The binder covered a patch of a bacterial high-potential iron-sulfur protein where a helix meets several loops. The helix offered nonpolar proline, leucine, alanine and methionine side chains, while the loops mixed further nonpolar groups with polar side chains and exposed backbone.

Target sequence: MSNLNRRTFFKISAGTIIGVTAGSISLSALAAEQLKLDDPLAAAMRYSHKSEIADQNCNNCSLVQGEAGPEWRPCAIFPGKLVASEGWCAAWAKKAA

Starting minibinder, 63 residues: SSEEKKEALEKAKEEIRENLKKEVEEVAEENPEEAEEAREWYEARWERIRPIIDEAIEEAESS

In silico complex, binder last:
Amino acid sequence: MSNLNRRTFFKISAGTIIGVTAGSISLSALAAEQLKLDDPLAAAMRYSHKSEIADQNCNNCSLVQGEAGPEWRPCAIFPGKLVASEGWCAAWAKKAA
Amino acid sequence: SSEEKKEALEKAKEEIRENLKKEVEEVAEENPEEAEEAREWYEARWERIRPIIDEAIEEAESS
Repeated sequence: MSNLNRRTFFKISAGTIIGVTAGSISLSALAAEQLKLDDPLAAAMRYSHKSEIADQNCNNCSLVQGEAGPEWRPCAIFPGKLVASEGWCAAWAKKAA
Repeated sequence: SSEEKKEALEKAKEEIRENLKKEVEEVAEENPEEAEEAREWYEARWERIRPIIDEAIEEAESS
């Protein structure tokens, strides 16, 4: 049925489960605000709502959380905030394939 | 203000590290054989992020 090798498990974990409380929606997740460009951490990370780098954005970043699909997703380095899925920041790292 | 910026960055630094640790622990509970690889991978992310935040804190202190 599905492959149980290391890459398959890591992909599923990163894409499906890493957002710890996503299945039990927490008040923090419901109240999360979109990250603003003038946020001090966003500025420090050179965050942008729209990536200028081909094939590098929050949708394929190892740090993004929550389900794929939404335009605004949680990110592990912006606690309590939502990042634009087509955005980018200096902490961007490719998901392990 | 500069003080609010600095405090926000310091708090974010601590929260980010704790978030990464918790994600590693969850991977370890669900997939014990991948725990060491996940830990190394998340720690590499922290080593990339930490200097950026520390530099921003210093700039807020200088302003």

On the binder's first helix, Lys5 and Leu9 met the target's helix, while Glu15, Ile16 and Asn19 met the target loop from Ala76 to Pro79. On its second helix, Trp41, Arg45 and Arg48 faced the loops around target Ser62 and Ala90, and binder Ile49, Ile52 and Ile53 gathered around target Met45. All structures and effects on binding described here were computed, not measured. Each candidate was made from the best design so far, called the reference, and compared with it.

## Candidate 1: E26D

E26D left predicted binding about the same, and the reference stayed. Glu26, on the binder's first helix, had only grazed target Ile17, and the shorter aspartate made no steady contact. The binder shifted, bringing its Ala12 against target Leu41 and its Trp41 against target Leu63, while its Arg48 lost a hydrogen bond to the target's Ala90 backbone. These changes may have offset one another.

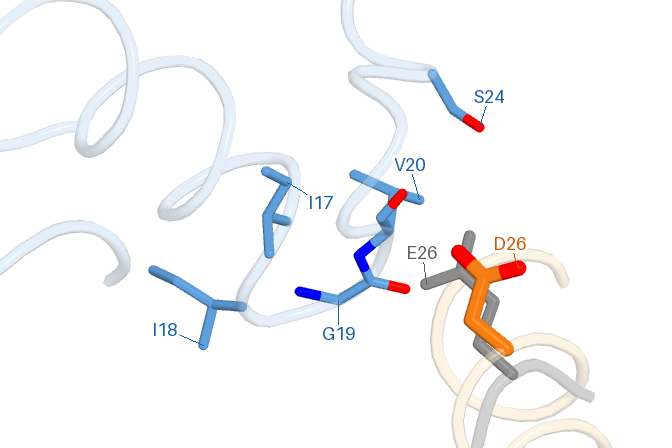
E26D is shown near target Ile17 and Ile18, with the old side chain gray, the new one orange and target residues blue. Only one of the repeated predictions is pictured each time, with dashes for its possible hydrogen bonds; a bond that most other predictions lack is treated as absent in the text.

## Candidate 2: L9F

With L9F, the binder was predicted to bind far more weakly. Its Leu9 had rested against target Pro40 and Leu41, but the variant could not be placed with confidence. Phenylalanine is also nonpolar, so the likely difficulty was fitting a larger, flat ring against the target's helix. Leucine was retained.

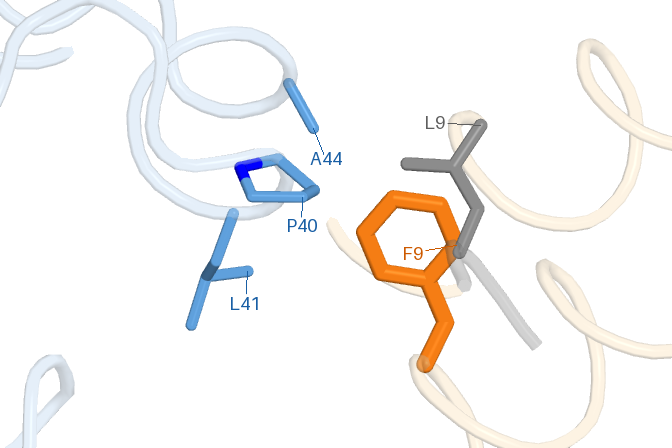
L9F is shown beside target Pro40, Leu41 and Ala44.

## Candidate 3: E37Y, R48Y, A56I

The second-helix mutations E37Y, R48Y and A56I gave a design predicted to bind much more weakly, and all were dropped. Binder Glu37 had lacked a steady contact, Arg48 had hydrogen-bonded to the target's Ala90 backbone, and binder Ala56 had brushed target Ala44. No reliable arrangement emerged for the variant. The bulky replacements may have crowded the interface, but none could be blamed individually.

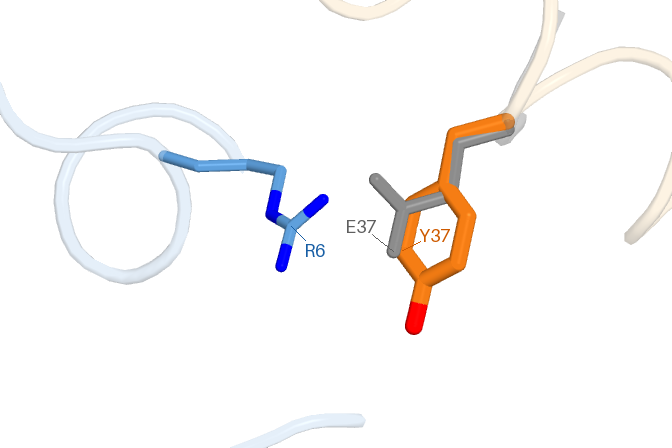
E37Y is shown near target Arg6, with the variant laid onto the reference pose.

## Candidate 4: I49R

Predicted binding fell sharply with I49R, which was discarded. Binder Ile49 had nestled against target Met45 and Ala91, spanning helix and loop, whereas the arginine variant had no dependable placement. A long, charged side chain probably suited this nonpolar spot poorly, since taking a charge out of water is costly.

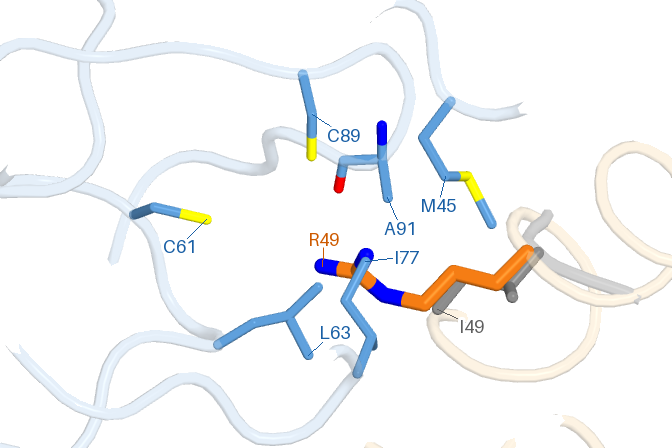
I49R is overlaid on the reference pose among target Met45, Leu63, Ile77 and Ala91.

## Candidate 5: K5G

The K5G variant was predicted to bind more weakly and was set aside. Binder Lys5 had leaned on target Pro40, a reminder that lysine has a hydrocarbon stem as well as a charge. With glycine, the binder's position became uncertain. Losing the side chain, loosening the first helix, or both could account for this.

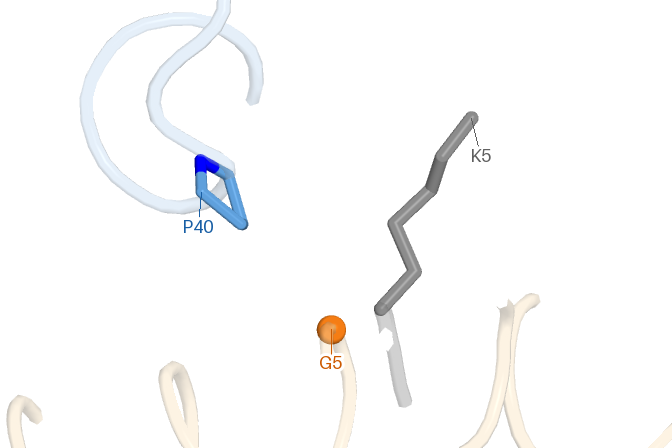
K5G is shown next to target Pro40.

## Candidate 6: I16T

I16T made little difference to predicted binding and was not carried forward. Like the isoleucine, binder Thr16 lay against target Ile77, and it added a hydrogen bond to that residue's backbone. The binder moved, gaining contacts through its Ala8, Ala12 and Asn19 and losing some through its Lys5, Leu9 and Arg48. An extra hydrogen bond need not bring a net gain when the rest of the interface rearranges.

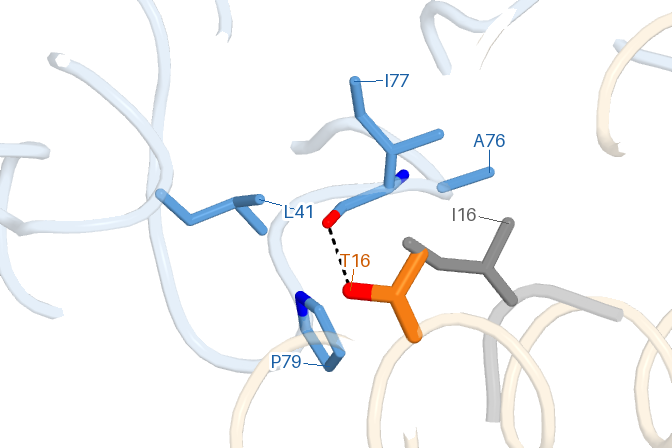
I16T is shown with target Leu41, Ala76, Ile77 and Pro79.

## Candidate 7: L9A, E15D, R48E

Together, L9A, E15D and R48E were predicted to make the design bind far more weakly, so the reference stood. Binder Leu9 had touched target Pro40 and Leu41, binder Glu15 had touched target Pro79, and binder Arg48 had bonded to the target's Ala90 backbone. With two side chains shortened and one charge reversed, no trustworthy complex was obtained. Lost packing was a plausible cause, though the effects could not be separated.

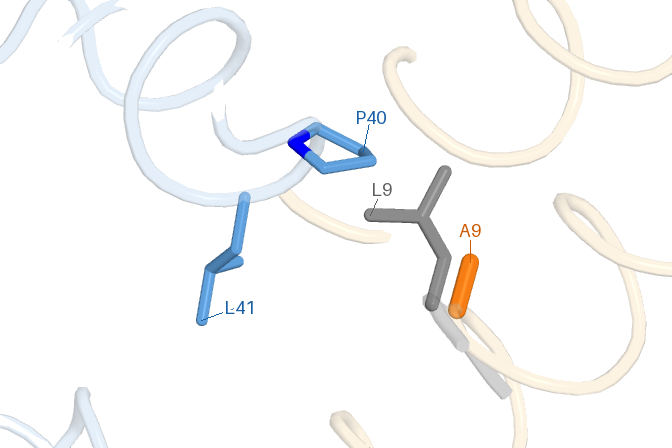
L9A is laid onto the reference pose beside target Pro40 and Leu41.

## Candidate 8: W41H

W41H was predicted to bind more tightly and became the reference. On the binder's second helix, Trp41 had rested against target Phe10 and Ser62. Histidine kept the Ser62 contact and added a hydrogen bond to it, suggesting that a smaller, polar ring better matched the serine. The pose also shifted, and binder Ile53 lost contact with target Met45.

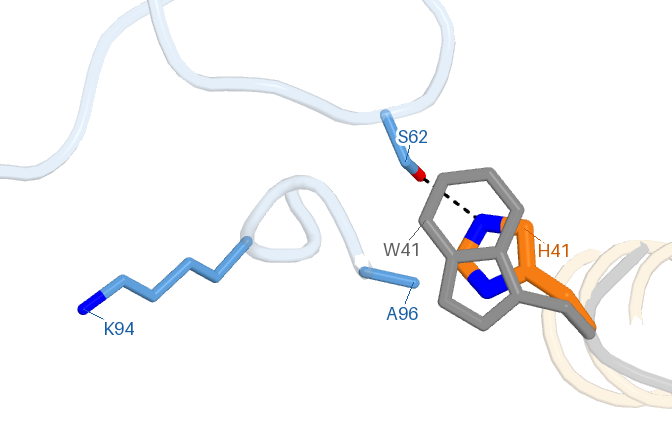
W41H is shown near target Ser62 and Lys94, with the old binder laid onto the new pose.

## Candidate 9: E23L

Adding E23L tightened predicted binding, and it joined W41H in the reference. Glu23, on the binder's first helix, had by then been hydrogen-bonded to target Gln65. In a shifted pose, leucine only skimmed target Gln65 and Ala76. These contacts did not explain the gain, although leucine's preference for helices may have helped.

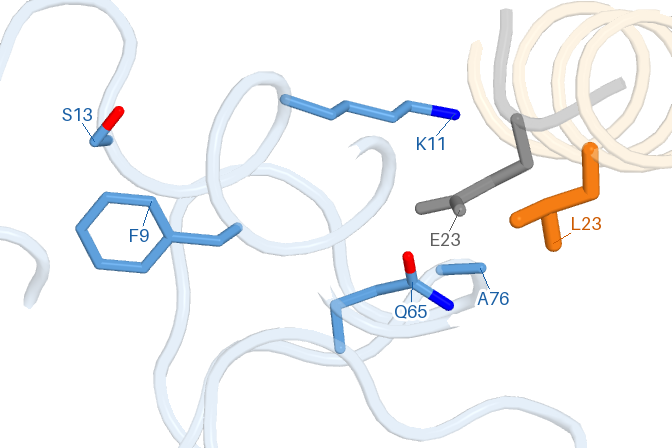
E23L is shown with nearby target residues including Gln65 and Ala76.

## Candidate 10: K22Y, R45Y, I52Y

The combination of K22Y, R45Y and I52Y was predicted to bind more weakly and was not kept. Binder position 22 made no steady contact in either form. Binder Arg45 had lain against target Leu63 and Ala93 and bonded to the backbone of target Ala91 and Trp92; tyrosine touched more of the surface but lost the Trp92 bond. Binder Tyr52 kept target Met45 while exchanging Ala44 for Ala90.

As the pose shifted, binder Arg48 gained backbone bonds, but His41 and Tyr42 lost contacts with the target's Ser62 loop. The new rings may have displaced the helix, though no single mutation was isolated.

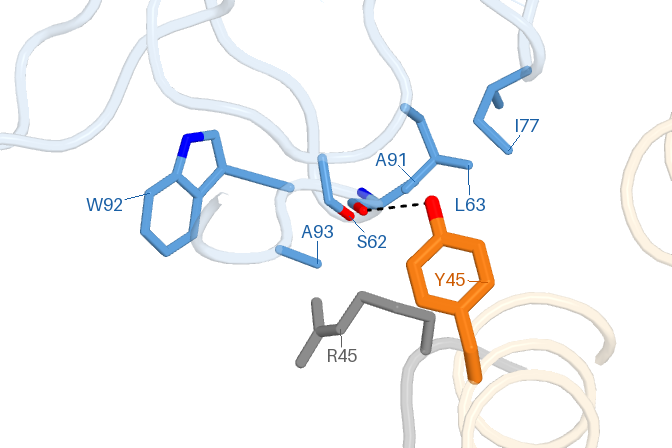
R45Y is shown among target Leu63, Ile77, Ala91, Trp92 and Ala93.

## Candidate 11: E15T, E30Q, R45K

A large loss in predicted binding followed E15T, E30Q and R45K, and none was retained. Binder Thr15 still touched target Pro79, and binder position 30 remained marginal. Binder Lys45 kept target Leu63 and bonded to Ser62, but lacked arginine's contact with target Ala93 and its backbone bonds. The binder's Tyr42 and Arg48 also lost backbone bonds, and its Asn19 stopped packing against target Ala76. This thinner network may explain the combined result.

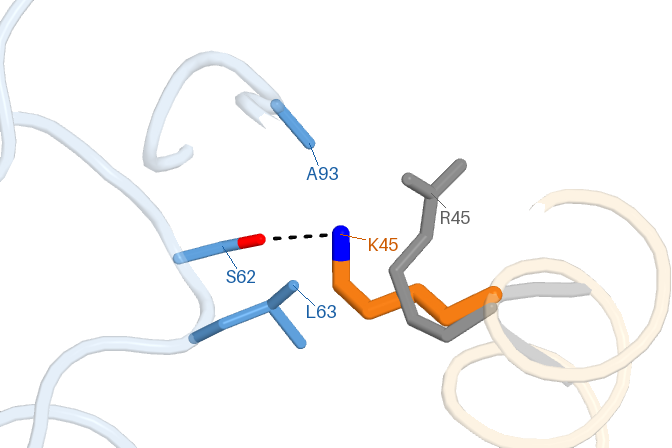
R45K is shown with target Ser62, Leu63 and Ala93, with the old binder laid onto the new pose.

## Candidate 12: I49E

I49E was predicted to bind much more weakly, so isoleucine stayed. In this reference, binder Ile49 sat against target Ile77 and Ala91; the glutamate variant could not be positioned reliably. Both charges had now fared badly here, pointing to a need for a nonpolar side chain.

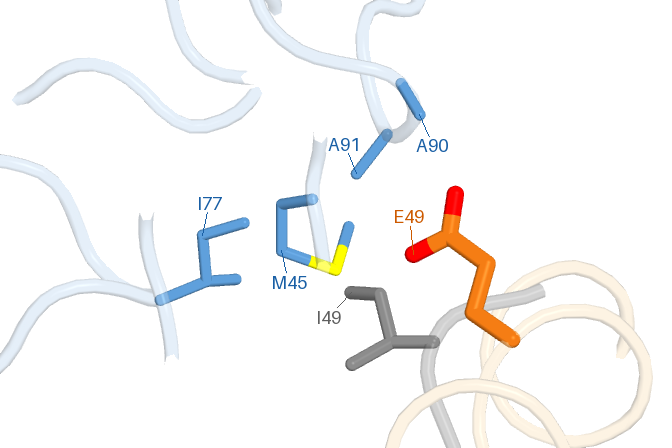
I49E is overlaid on the reference pose near target Met45, Ile77, Ala90 and Ala91.

## Candidate 13: A12L

A12L weakened predicted binding and was dropped. Binder Ala12 had been just within reach of target Leu41 and Pro79. Leucine made fuller contact with Pro79, but the binder shifted, and its Lys5 and Leu9 lost their packing against the target's helix. The larger side chain seemed to act as a wedge.

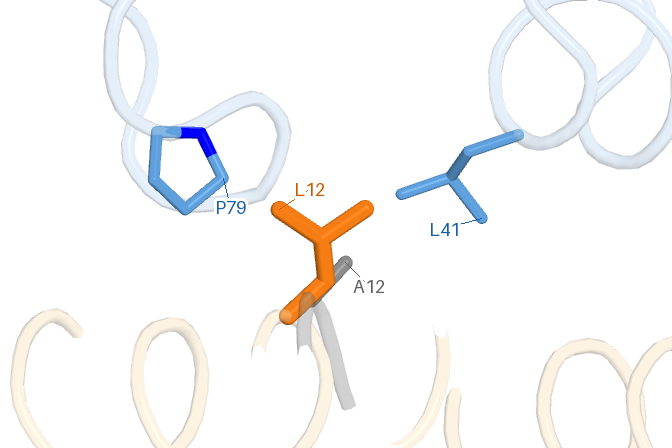
A12L is shown with target Leu41 and Pro79.

## Candidate 14: E15R, L20P, E26P

With E15R, L20P and E26P, the design was predicted to bind far more weakly, leaving the reference unchanged. Binder Glu15 had rested on target Pro79, while binder Leu20 and Glu26 had only grazed target Leu63 and Arg7, respectively. The variant's placement was uncertain. Proline lacks the backbone hydrogen needed for helical bonding, so damage to the first helix was plausible, though the charge reversal could also have contributed.

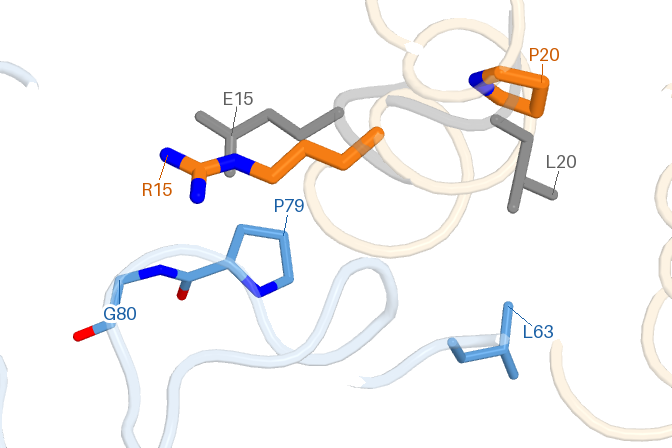
E15R and L20P are laid onto the reference pose near target Leu63, Pro79 and Gly80.

## Candidate 15: R48I

Predicted binding was essentially unchanged by R48I, and arginine was kept. Binder Arg48 had bonded to the backbone of target Ala90, which isoleucine scarcely reached, and binder Arg45 also lost its contact with target Leu63. The Ala90 bond therefore appeared dispensable in this reference.

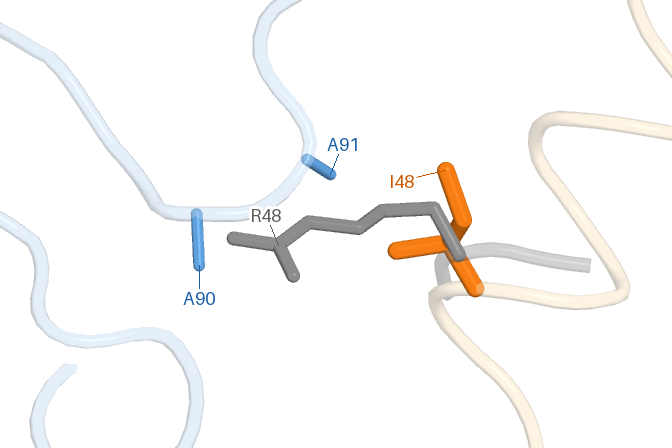
R48I is shown beside target Ala90 and Ala91.

## Candidate 16: E29I, E34K, R45I

The design carrying E29I, E34K and R45I was predicted to bind more tightly, and all three entered the reference. Binder Ile29 gave up glutamate's salt bridge to target Arg7, and binder position 34 had no steady contact before or after. Binder Ile45 preserved the packing against target Leu63 and Ala93, but its side chain could not make hydrogen bonds.

In the shifted pose, binder Arg48 took over the backbone bonds to target Ala91 and Trp92. Binder Ile49 exchanged target Ile77 for Met45, and binder Ile53 left target Leu41. Dividing packing and hydrogen bonding between two residues may have helped, but the credit belonged to the three mutations together.

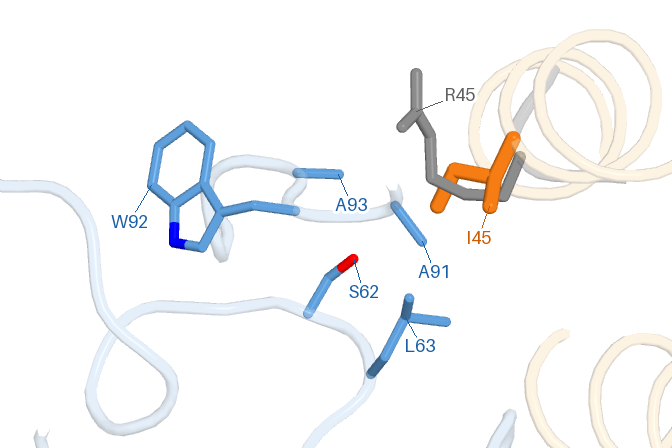
R45I is shown with target Ser62, Leu63, Ala91, Trp92 and Ala93.

## Candidate 17: I52F

I52F gave a design predicted to bind more weakly and was not adopted. Binder Ile52 had fitted against target Ala44 and Met45, whereas phenylalanine touched target Met45 and Ala90. Tyrosine had made the same exchange in candidate 10, suggesting that an aromatic ring fitted beside the target's helix less well than isoleucine.

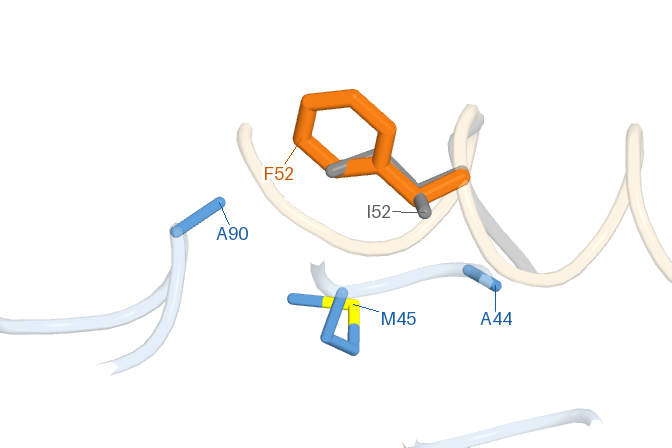
I52F is shown near target Ala44, Met45 and Ala90, with the old binder laid onto the new pose.

## Candidate 18: E7A

E7A had no appreciable effect on predicted binding and was left out. Neither side chain at this position on the binder's first helix made steady contact with the target, consistent with the neutral result.

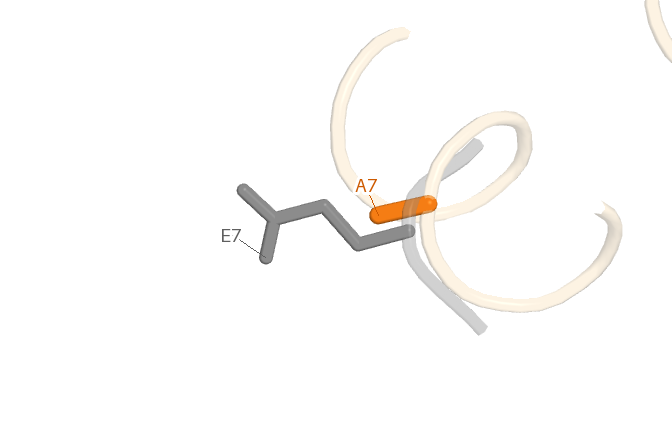
E7A is shown with no target residue close enough to be drawn.

## The final design and what the target favored

The best design was candidate 16, carrying E23L, E29I, E34K, W41H and R45I. It was predicted to bind far more tightly than the starting design, and its interface was modelled with confidence.

Final sequence: SSEEKKEALEKAKEEIRENLKKLVEEVAIENPEKAEEAREHYEAIWERIRPIIDEAIEEAESS

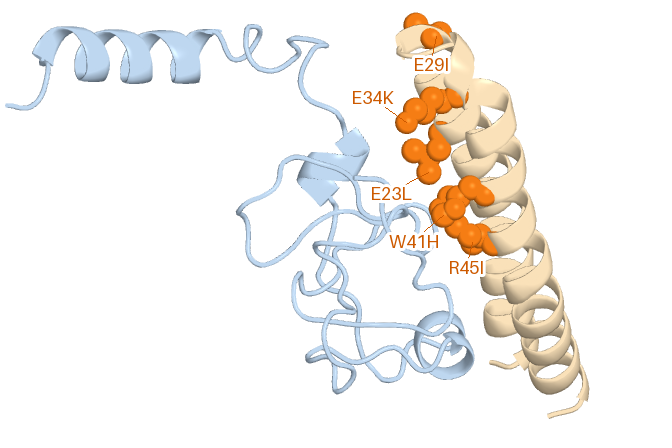
The final complex is shown with the target pale blue, the binder pale orange and the side chains that differ from the start as orange spheres.

The predictions favored moderately sized aliphatic side chains over the target's nonpolar surface: binder Leu9 against target Pro40 and Leu41, and binder Ile49, Ile52 and Ile53 around target Met45. They also favored keeping binder Lys5 against target Pro40 and a small residue at binder position 12. The binder's Glu15, Ile16 and Asn19 covered the target loop from Ala76 to Pro79, with threonine tolerated at binder position 16.

At the other loops, the favored design combined packing with hydrogen bonds. Binder His41 and Tyr42 bonded to target Ser62, binder Ile45 covered target Leu63 and Ala93, and binder Arg48 reached the backbone of target Ala91 and Trp92. Of these, only His41 was shown to help by itself; Ile45 arrived with other mutations, and Arg48 had been replaceable while Arg45 was present. At the edge, leucine was preferred to glutamate at binder position 23.

Within the binder, the predictions argued against either charge at position 49, aromatic rings at 9 and 52, added bulk at 12, glycine at 5 and, less directly, prolines inside the first helix.